Q: What surface does this antibody Fv cover on its target, a DUF732 domain-containing protein from Mycobacteriaceae?

Target: MRASIPAVASVSFSLILAATASADTDDEVFLQKLANDGIREFPHPLVQEGHSICHTIDLGPSGGGYVPDVLDRMSQTFHQWLTHQQTADLVVDSVLAYCPYDRDKLNF

Starting design: VH: EVQLVQSGAEVKKPGESLNISCKASGYSFTDDWIAWVRQLPGKGLEWMGIIYPDDSDTRYSPSFQGQVTISADKSISTAYLQWRSLKASDSAVYYCARNDLPNGDFGLWGRGTLVTVSS VL: QSVLTQPPSVSGAPGQRVTISCAGSSSNIGAGYDVYWYQQLPGTAPKLLIYGNNNRPSGVPDRFSGSKSGTSASLAITGLQAEDEADYYCQSYDSSGLLKPVFGTGTKVTVL

A: It covers the R40–F42 loop, the helix from P43 to E49, and nearby F78 and W81. Target residues have no prefix; H: and L: mark the heavy and light chains, each numbered sequentially. All structures and binding outcomes here are predicted from modelled interfaces, not measured.

Q: What happens with G to P at position H:104, D to Y at L:34 and S to D at L:95?

A: H:G104 grazes H44, L:D34 hydrogen-bonds to H44 and Q48, and L:S95 rests against F78 and W81. The modelled interface deteriorates sharply. No reliable pose emerges, and the three effects cannot be separated.

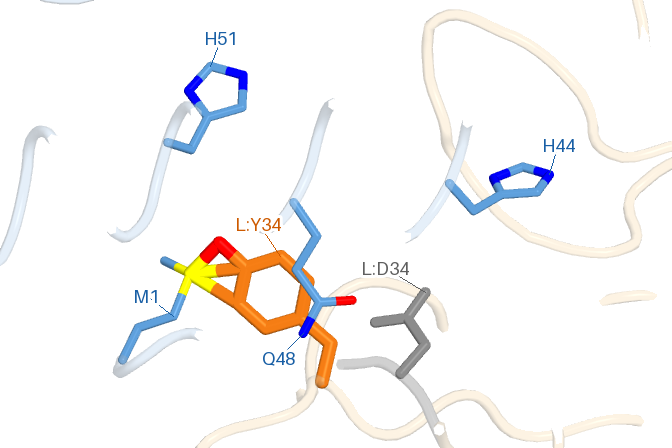
D to Y at L:34 near H44 and Q48, with old side chains gray, new ones orange and target residues blue. Only one of the repeated predictions is pictured each time, with dashes for its possible hydrogen bonds; some don't hold up in repeat predictions, and the text doesn't count them.

Q: And Y to W at L:93, L to Y at L:98 and L to S at L:99?

A: L:Y93 contacts F42 and P45, both leucines meet W81, and L:L99 also reaches E41 and P45. This variant is predicted to weaken binding. Its placement is uncertain, but reshaping so much nonpolar packing may be costly.

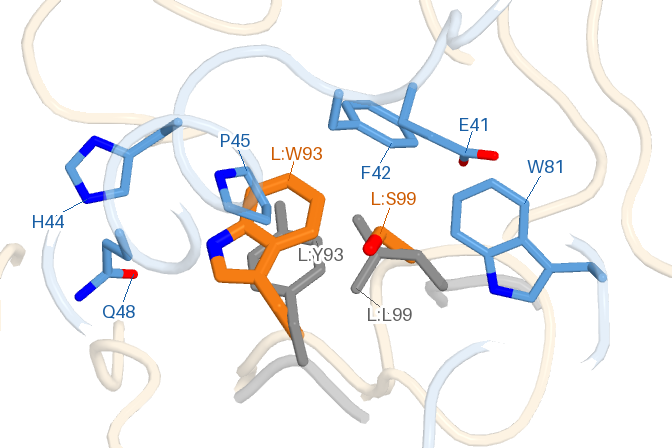
Y to W at L:93 and L to S at L:99, with F42, P45 and W81.

Q: What about G to A at L:97?

A: The glycine skims Q80 and W81. The replacement is computed to be favorable and becomes the running best. Alanine only brushes W81, so the gain may be indirect: H:W33 now meets P43 and H:F106 meets F42, although L:S95 leaves W81.

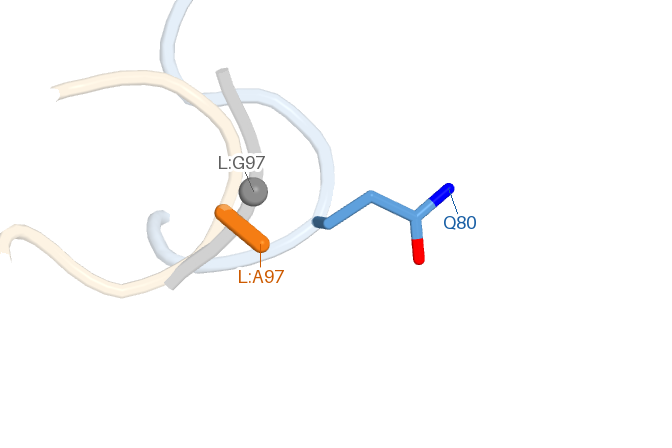
G to A at L:97 beside Q80.

Q: Keeping that alanine, how does Y to K at L:93 fare?

A: The tyrosine lies against F42 and P45. Lysine is predicted to diminish binding greatly. No dependable pose results; a charge probably suits this nonpolar patch poorly.

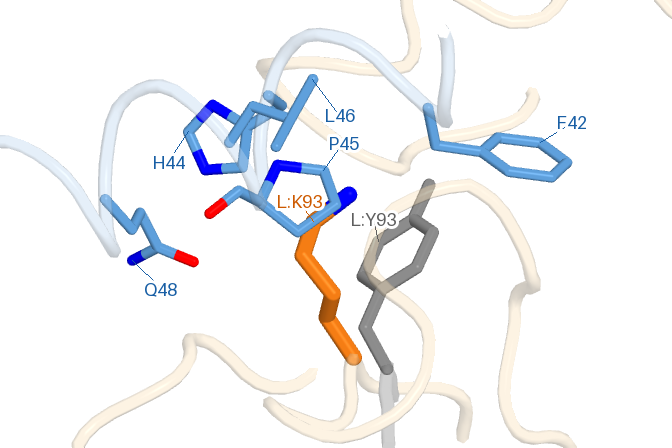
Y to K at L:93, overlaid on the earlier pose near F42 and P45.

Q: What of R to Y at H:59 with L to M at H:101?

A: H:R59 hydrogen-bonds to the R40 backbone and pairs with E41, though it sits near R40's like charge. H:L101 contacts L31 and P43. The pair is predicted to be deleterious. Tyrosine keeps the R40 hydrogen bond but loses the salt bridge, while methionine keeps only P43; either loss could matter.

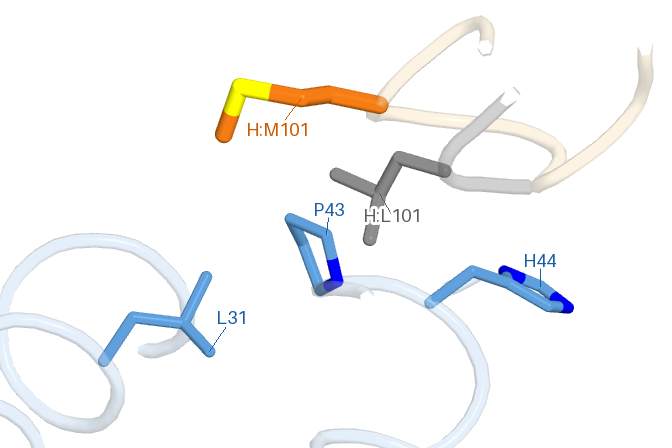
L to M at H:101 with L31, P43 and H44.

Q: And Y to V at L:33 with L to M at L:98?

A: L:Y33 covers P45 and hydrogen-bonds to E49, while L:L98 leans on W81. Predicted binding weakens markedly. The pose is unresolved, though valine plainly lacks tyrosine's reach and hydroxyl.

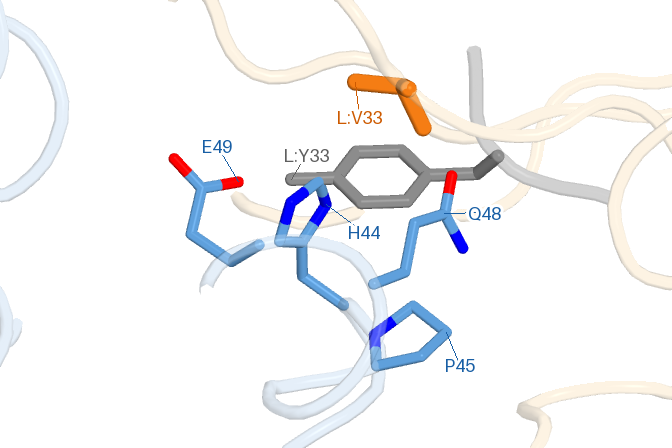
Y to V at L:33 near P45 and E49.

Q: What does S to Y at L:96 do?

A: The serine has no lasting target contact. The replacement is computed to be highly unfavorable. Tyrosine merely grazes T77 and W81, which does not explain the drop.

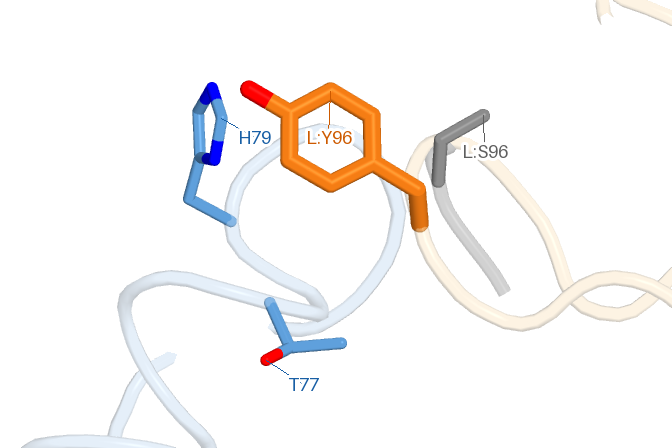
S to Y at L:96 with T77 and H79.

Q: How about Y to M at L:93?

A: This again replaces the ring against F42 and P45. The modelled interface deteriorates severely, leaving no trustworthy pose. Since methionine is nonpolar, hydrophobicity alone seems insufficient; tyrosine's shape probably matters.

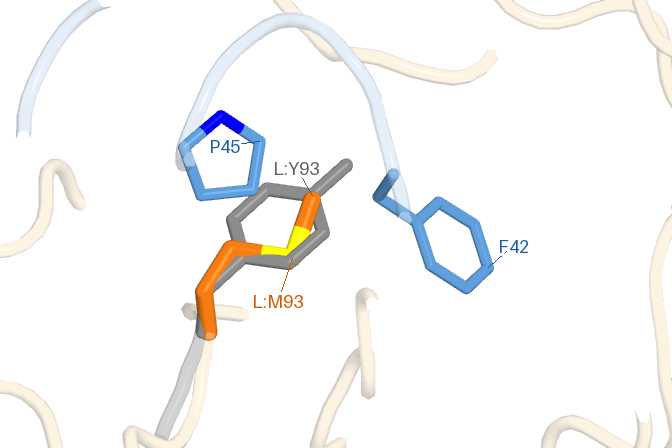
Y to M at L:93, overlaid on the earlier pose beside F42 and P45.

Q: And D to N at L:34?

A: The aspartate hydrogen-bonds to H44 and Q48. Asparagine is predicted to be strongly deleterious. No pose is well defined, but the similar sizes suggest that the carboxylate's charge or accepting oxygens matter.

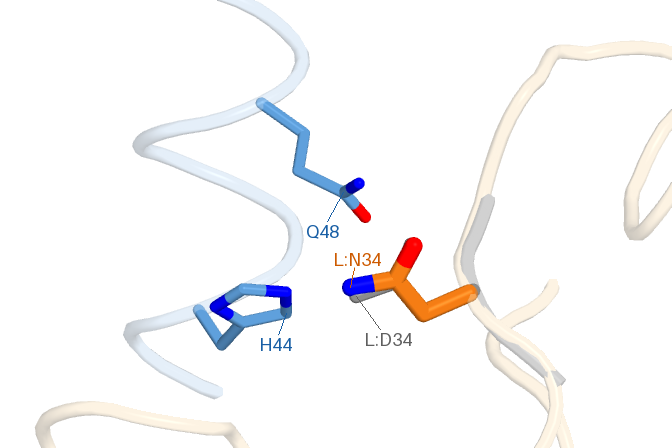
D to N at L:34, overlaid on the earlier pose with H44 and Q48.

Q: What follows from N to R at H:99 with S to D at L:96?

A: H:N99 sits against F42, and L:S96 makes no steady contact. Together they are predicted to weaken binding substantially. Arginine might crowd F42, but without a credible pose that is conjecture.

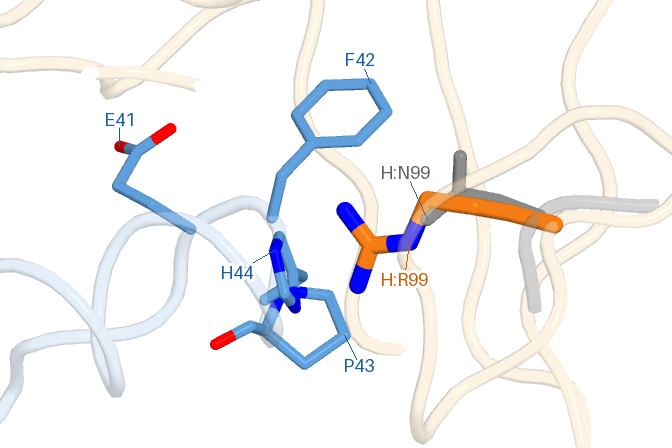
N to R at H:99, overlaid on the earlier pose around F42.

Q: And N to S at H:103 with Y to E at L:33?

A: H:N103 lightly touches H44; L:Y33 engages P45 and E49. The variant is computed to be very unfavorable. Its pose is undetermined, though glutamate could repel E49.

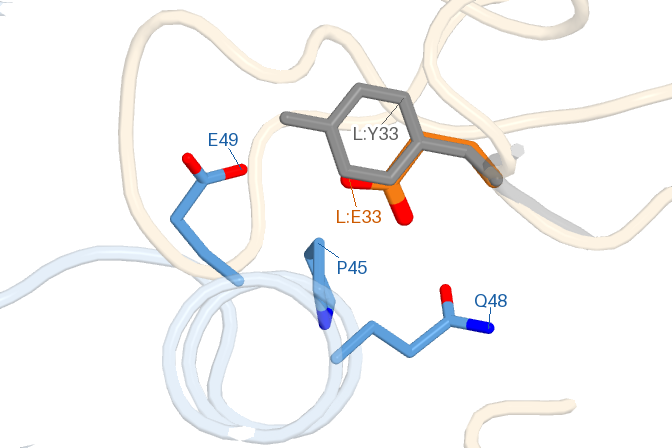
Y to E at L:33, overlaid on the earlier pose near P45 and E49.

Q: What about L to I at L:98 with L to M at L:99?

A: Both leucines contact W81, and L:L99 also meets P45 and L46. This is predicted to diminish binding. Isoleucine only skims W81, methionine trades L46 for E41, and H:N99 and H:F106 leave F42, suggesting a looser fit.

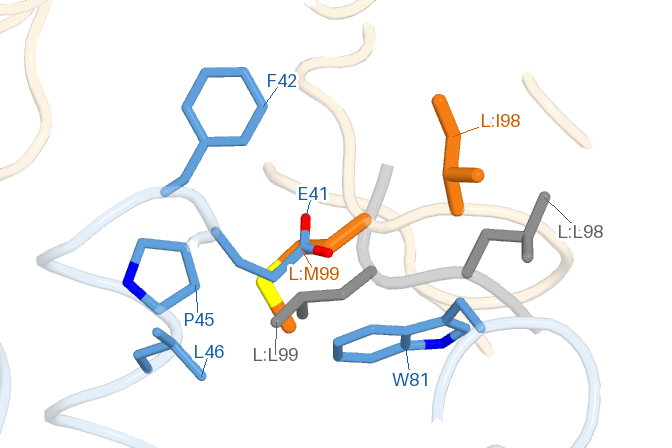
L to I at L:98 and L to M at L:99, with P45, L46 and W81.

Q: How does D to Y at L:34 do alongside S to Y at L:96?

A: L:D34 bonds to H44 and Q48, while L:S96 has no regular partner. The modelled interface deteriorates greatly. No firm pose appears; losing the carboxylate may contribute, but L:Y96 is also unfavorable alone.

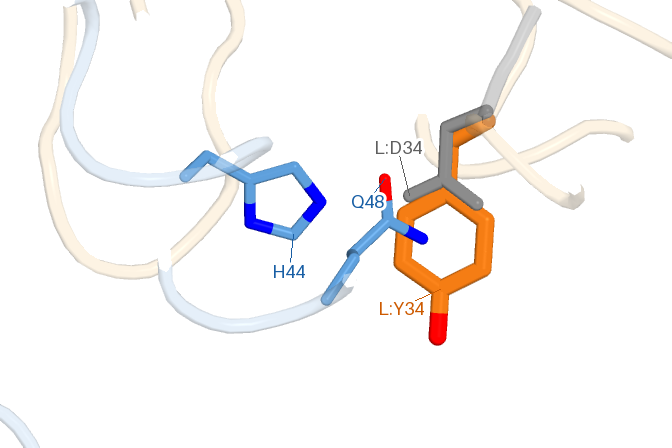
D to Y at L:34, overlaid on the earlier pose by H44 and Q48.

Q: And F to Y at H:106 with Y to N at L:33?

A: H:F106 contacts F42, and L:Y33 spans P45 and E49. The combination is predicted to be severely deleterious. With the pose unsettled, either the added hydroxyl or the lost ring could be responsible.

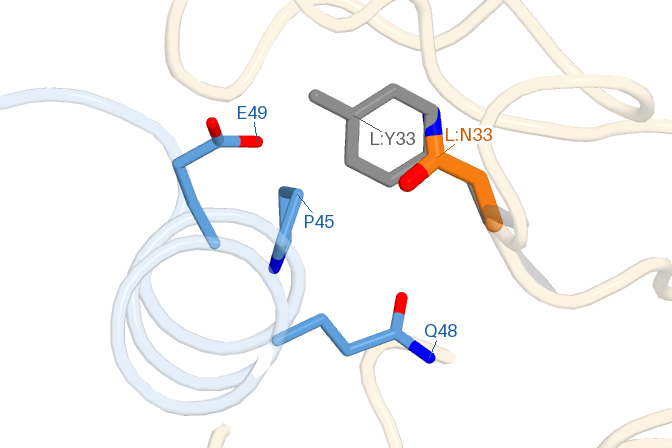
Y to N at L:33, overlaid on the earlier pose with P45 and E49.

Q: What happens with R to L at H:59, S to W at L:95 and A back to G at L:97?

A: H:R59 engages R40 and E41, L:S95 brushes T77 and F78, and L:A97 grazes W81. The variant is predicted to boost binding greatly and becomes the running best.

The pose shifts. H:L59 lies across R40, E41 and F42, L:W95 packs against T77 and F78, and L:G97 still skims W81. Hydrogen bonds form from H:Y52 to E28 and from the backbones of H:T58 and H:G104 to R40 and H44, respectively. Broader packing and relief of the repulsion with R40 may outweigh the lost salt bridge, but no replacement is tested alone.

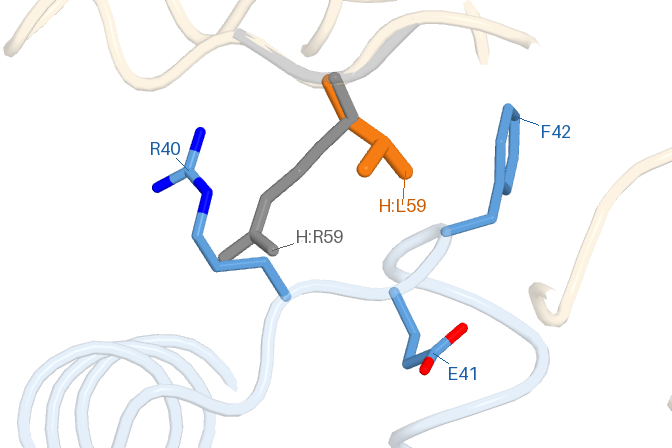
R to L at H:59 with R40, E41 and F42, the old binder overlaid on the new pose.

Q: From there, what about S to Y at L:96 with L to F at L:99?

A: L:S96 still lacks a steady contact. L:L99 touches E41, P45 and L46, with backbone hydrogen bonds to E41 and F42. The modelled interface improves, making this the running best.

L:Y96 packs against W81, and L:F99 extends to E49 and F78, though without those backbone bonds. H:W33 gains L31, H:D57 gains R40 and H:P102 bonds to H44, while the H:Y52 and H:T58 bonds and H:I50's contact with P43 disappear. Given its earlier result, L:Y96 may depend on the shifted pose or new neighbors, or L:F99 may supply the gain.

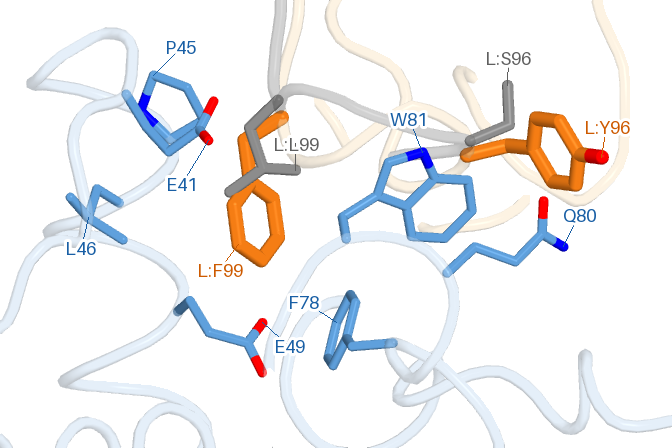
S to Y at L:96 and L to F at L:99, with P45, L46, F78 and W81.

Q: And S to M at L:26 with F to H at L:99?

A: L:S26 makes no steady contact; L:F99 touches E41, P45, L46, E49 and F78. Binding is predicted to weaken considerably. Methionine finds no partner, while histidine hydrogen-bonds to E41 but loses L46 and E49. Several heavy-chain contacts revert too. A polar ring probably fills this site less well, although the two effects are not separated.

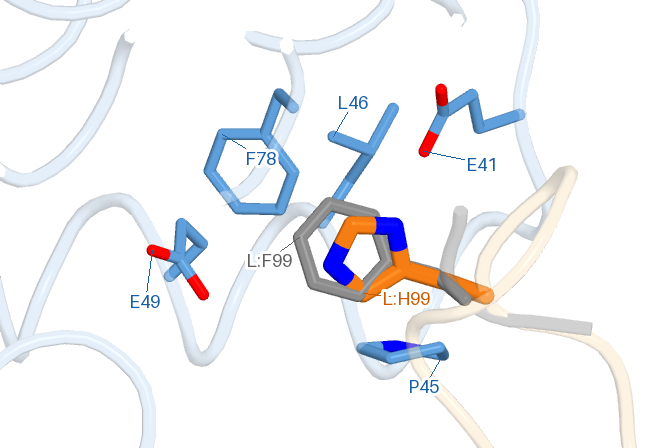
F to H at L:99 among E41, P45, L46, E49 and F78.

Q: Which design is best overall?

A: The one carrying H:L59, L:W95, L:Y96 and L:F99, with glycine restored at L:97. Its interface is confidently modelled, and it is predicted to bind far better than the start.

Final design: VH: EVQLVQSGAEVKKPGESLNISCKASGYSFTDDWIAWVRQLPGKGLEWMGIIYPDDSDTLYSPSFQGQVTISADKSISTAYLQWRSLKASDSAVYYCARNDLPNGDFGLWGRGTLVTVSS VL: QSVLTQPPSVSGAPGQRVTISCAGSSSNIGAGYDVYWYQQLPGTAPKLLIYGNNNRPSGVPDRFSGSKSGTSASLAITGLQAEDEADYYCQSYDWYGLFKPVFGTGTKVTVL

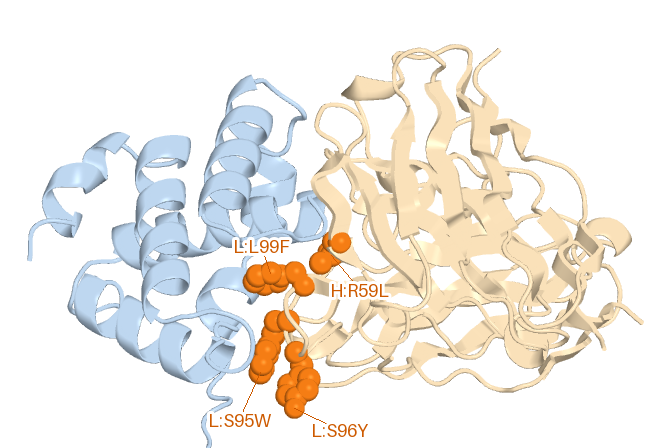
The whole final complex, target pale blue and binder pale orange, with side chains differing from the start as orange spheres.

Q: What does this target want from a binder?

A: The predictions favor nonpolar and aromatic packing around F42 and P45, with tyrosine at L:93, leucine at H:59 and phenylalanine at L:99, supported by H:I50 and H:F106. H:W33 and H:L101 cover L31 and P43. L:W95, L:Y96 and L:L98 cover the T77–W81 patch, though the new residues succeed only in combination. At the edge, H:D57 pairs with R40 and L:K100 with E41.

The predictions also favor keeping L:Y33, replaced only alongside other changes, and L:D34, whose evidence comes from the earlier pose. They argue against lysine or methionine at L:93, asparagine at L:34, tyrosine at L:96 without the accompanying replacements and, less certainly, polar side chains at L:99.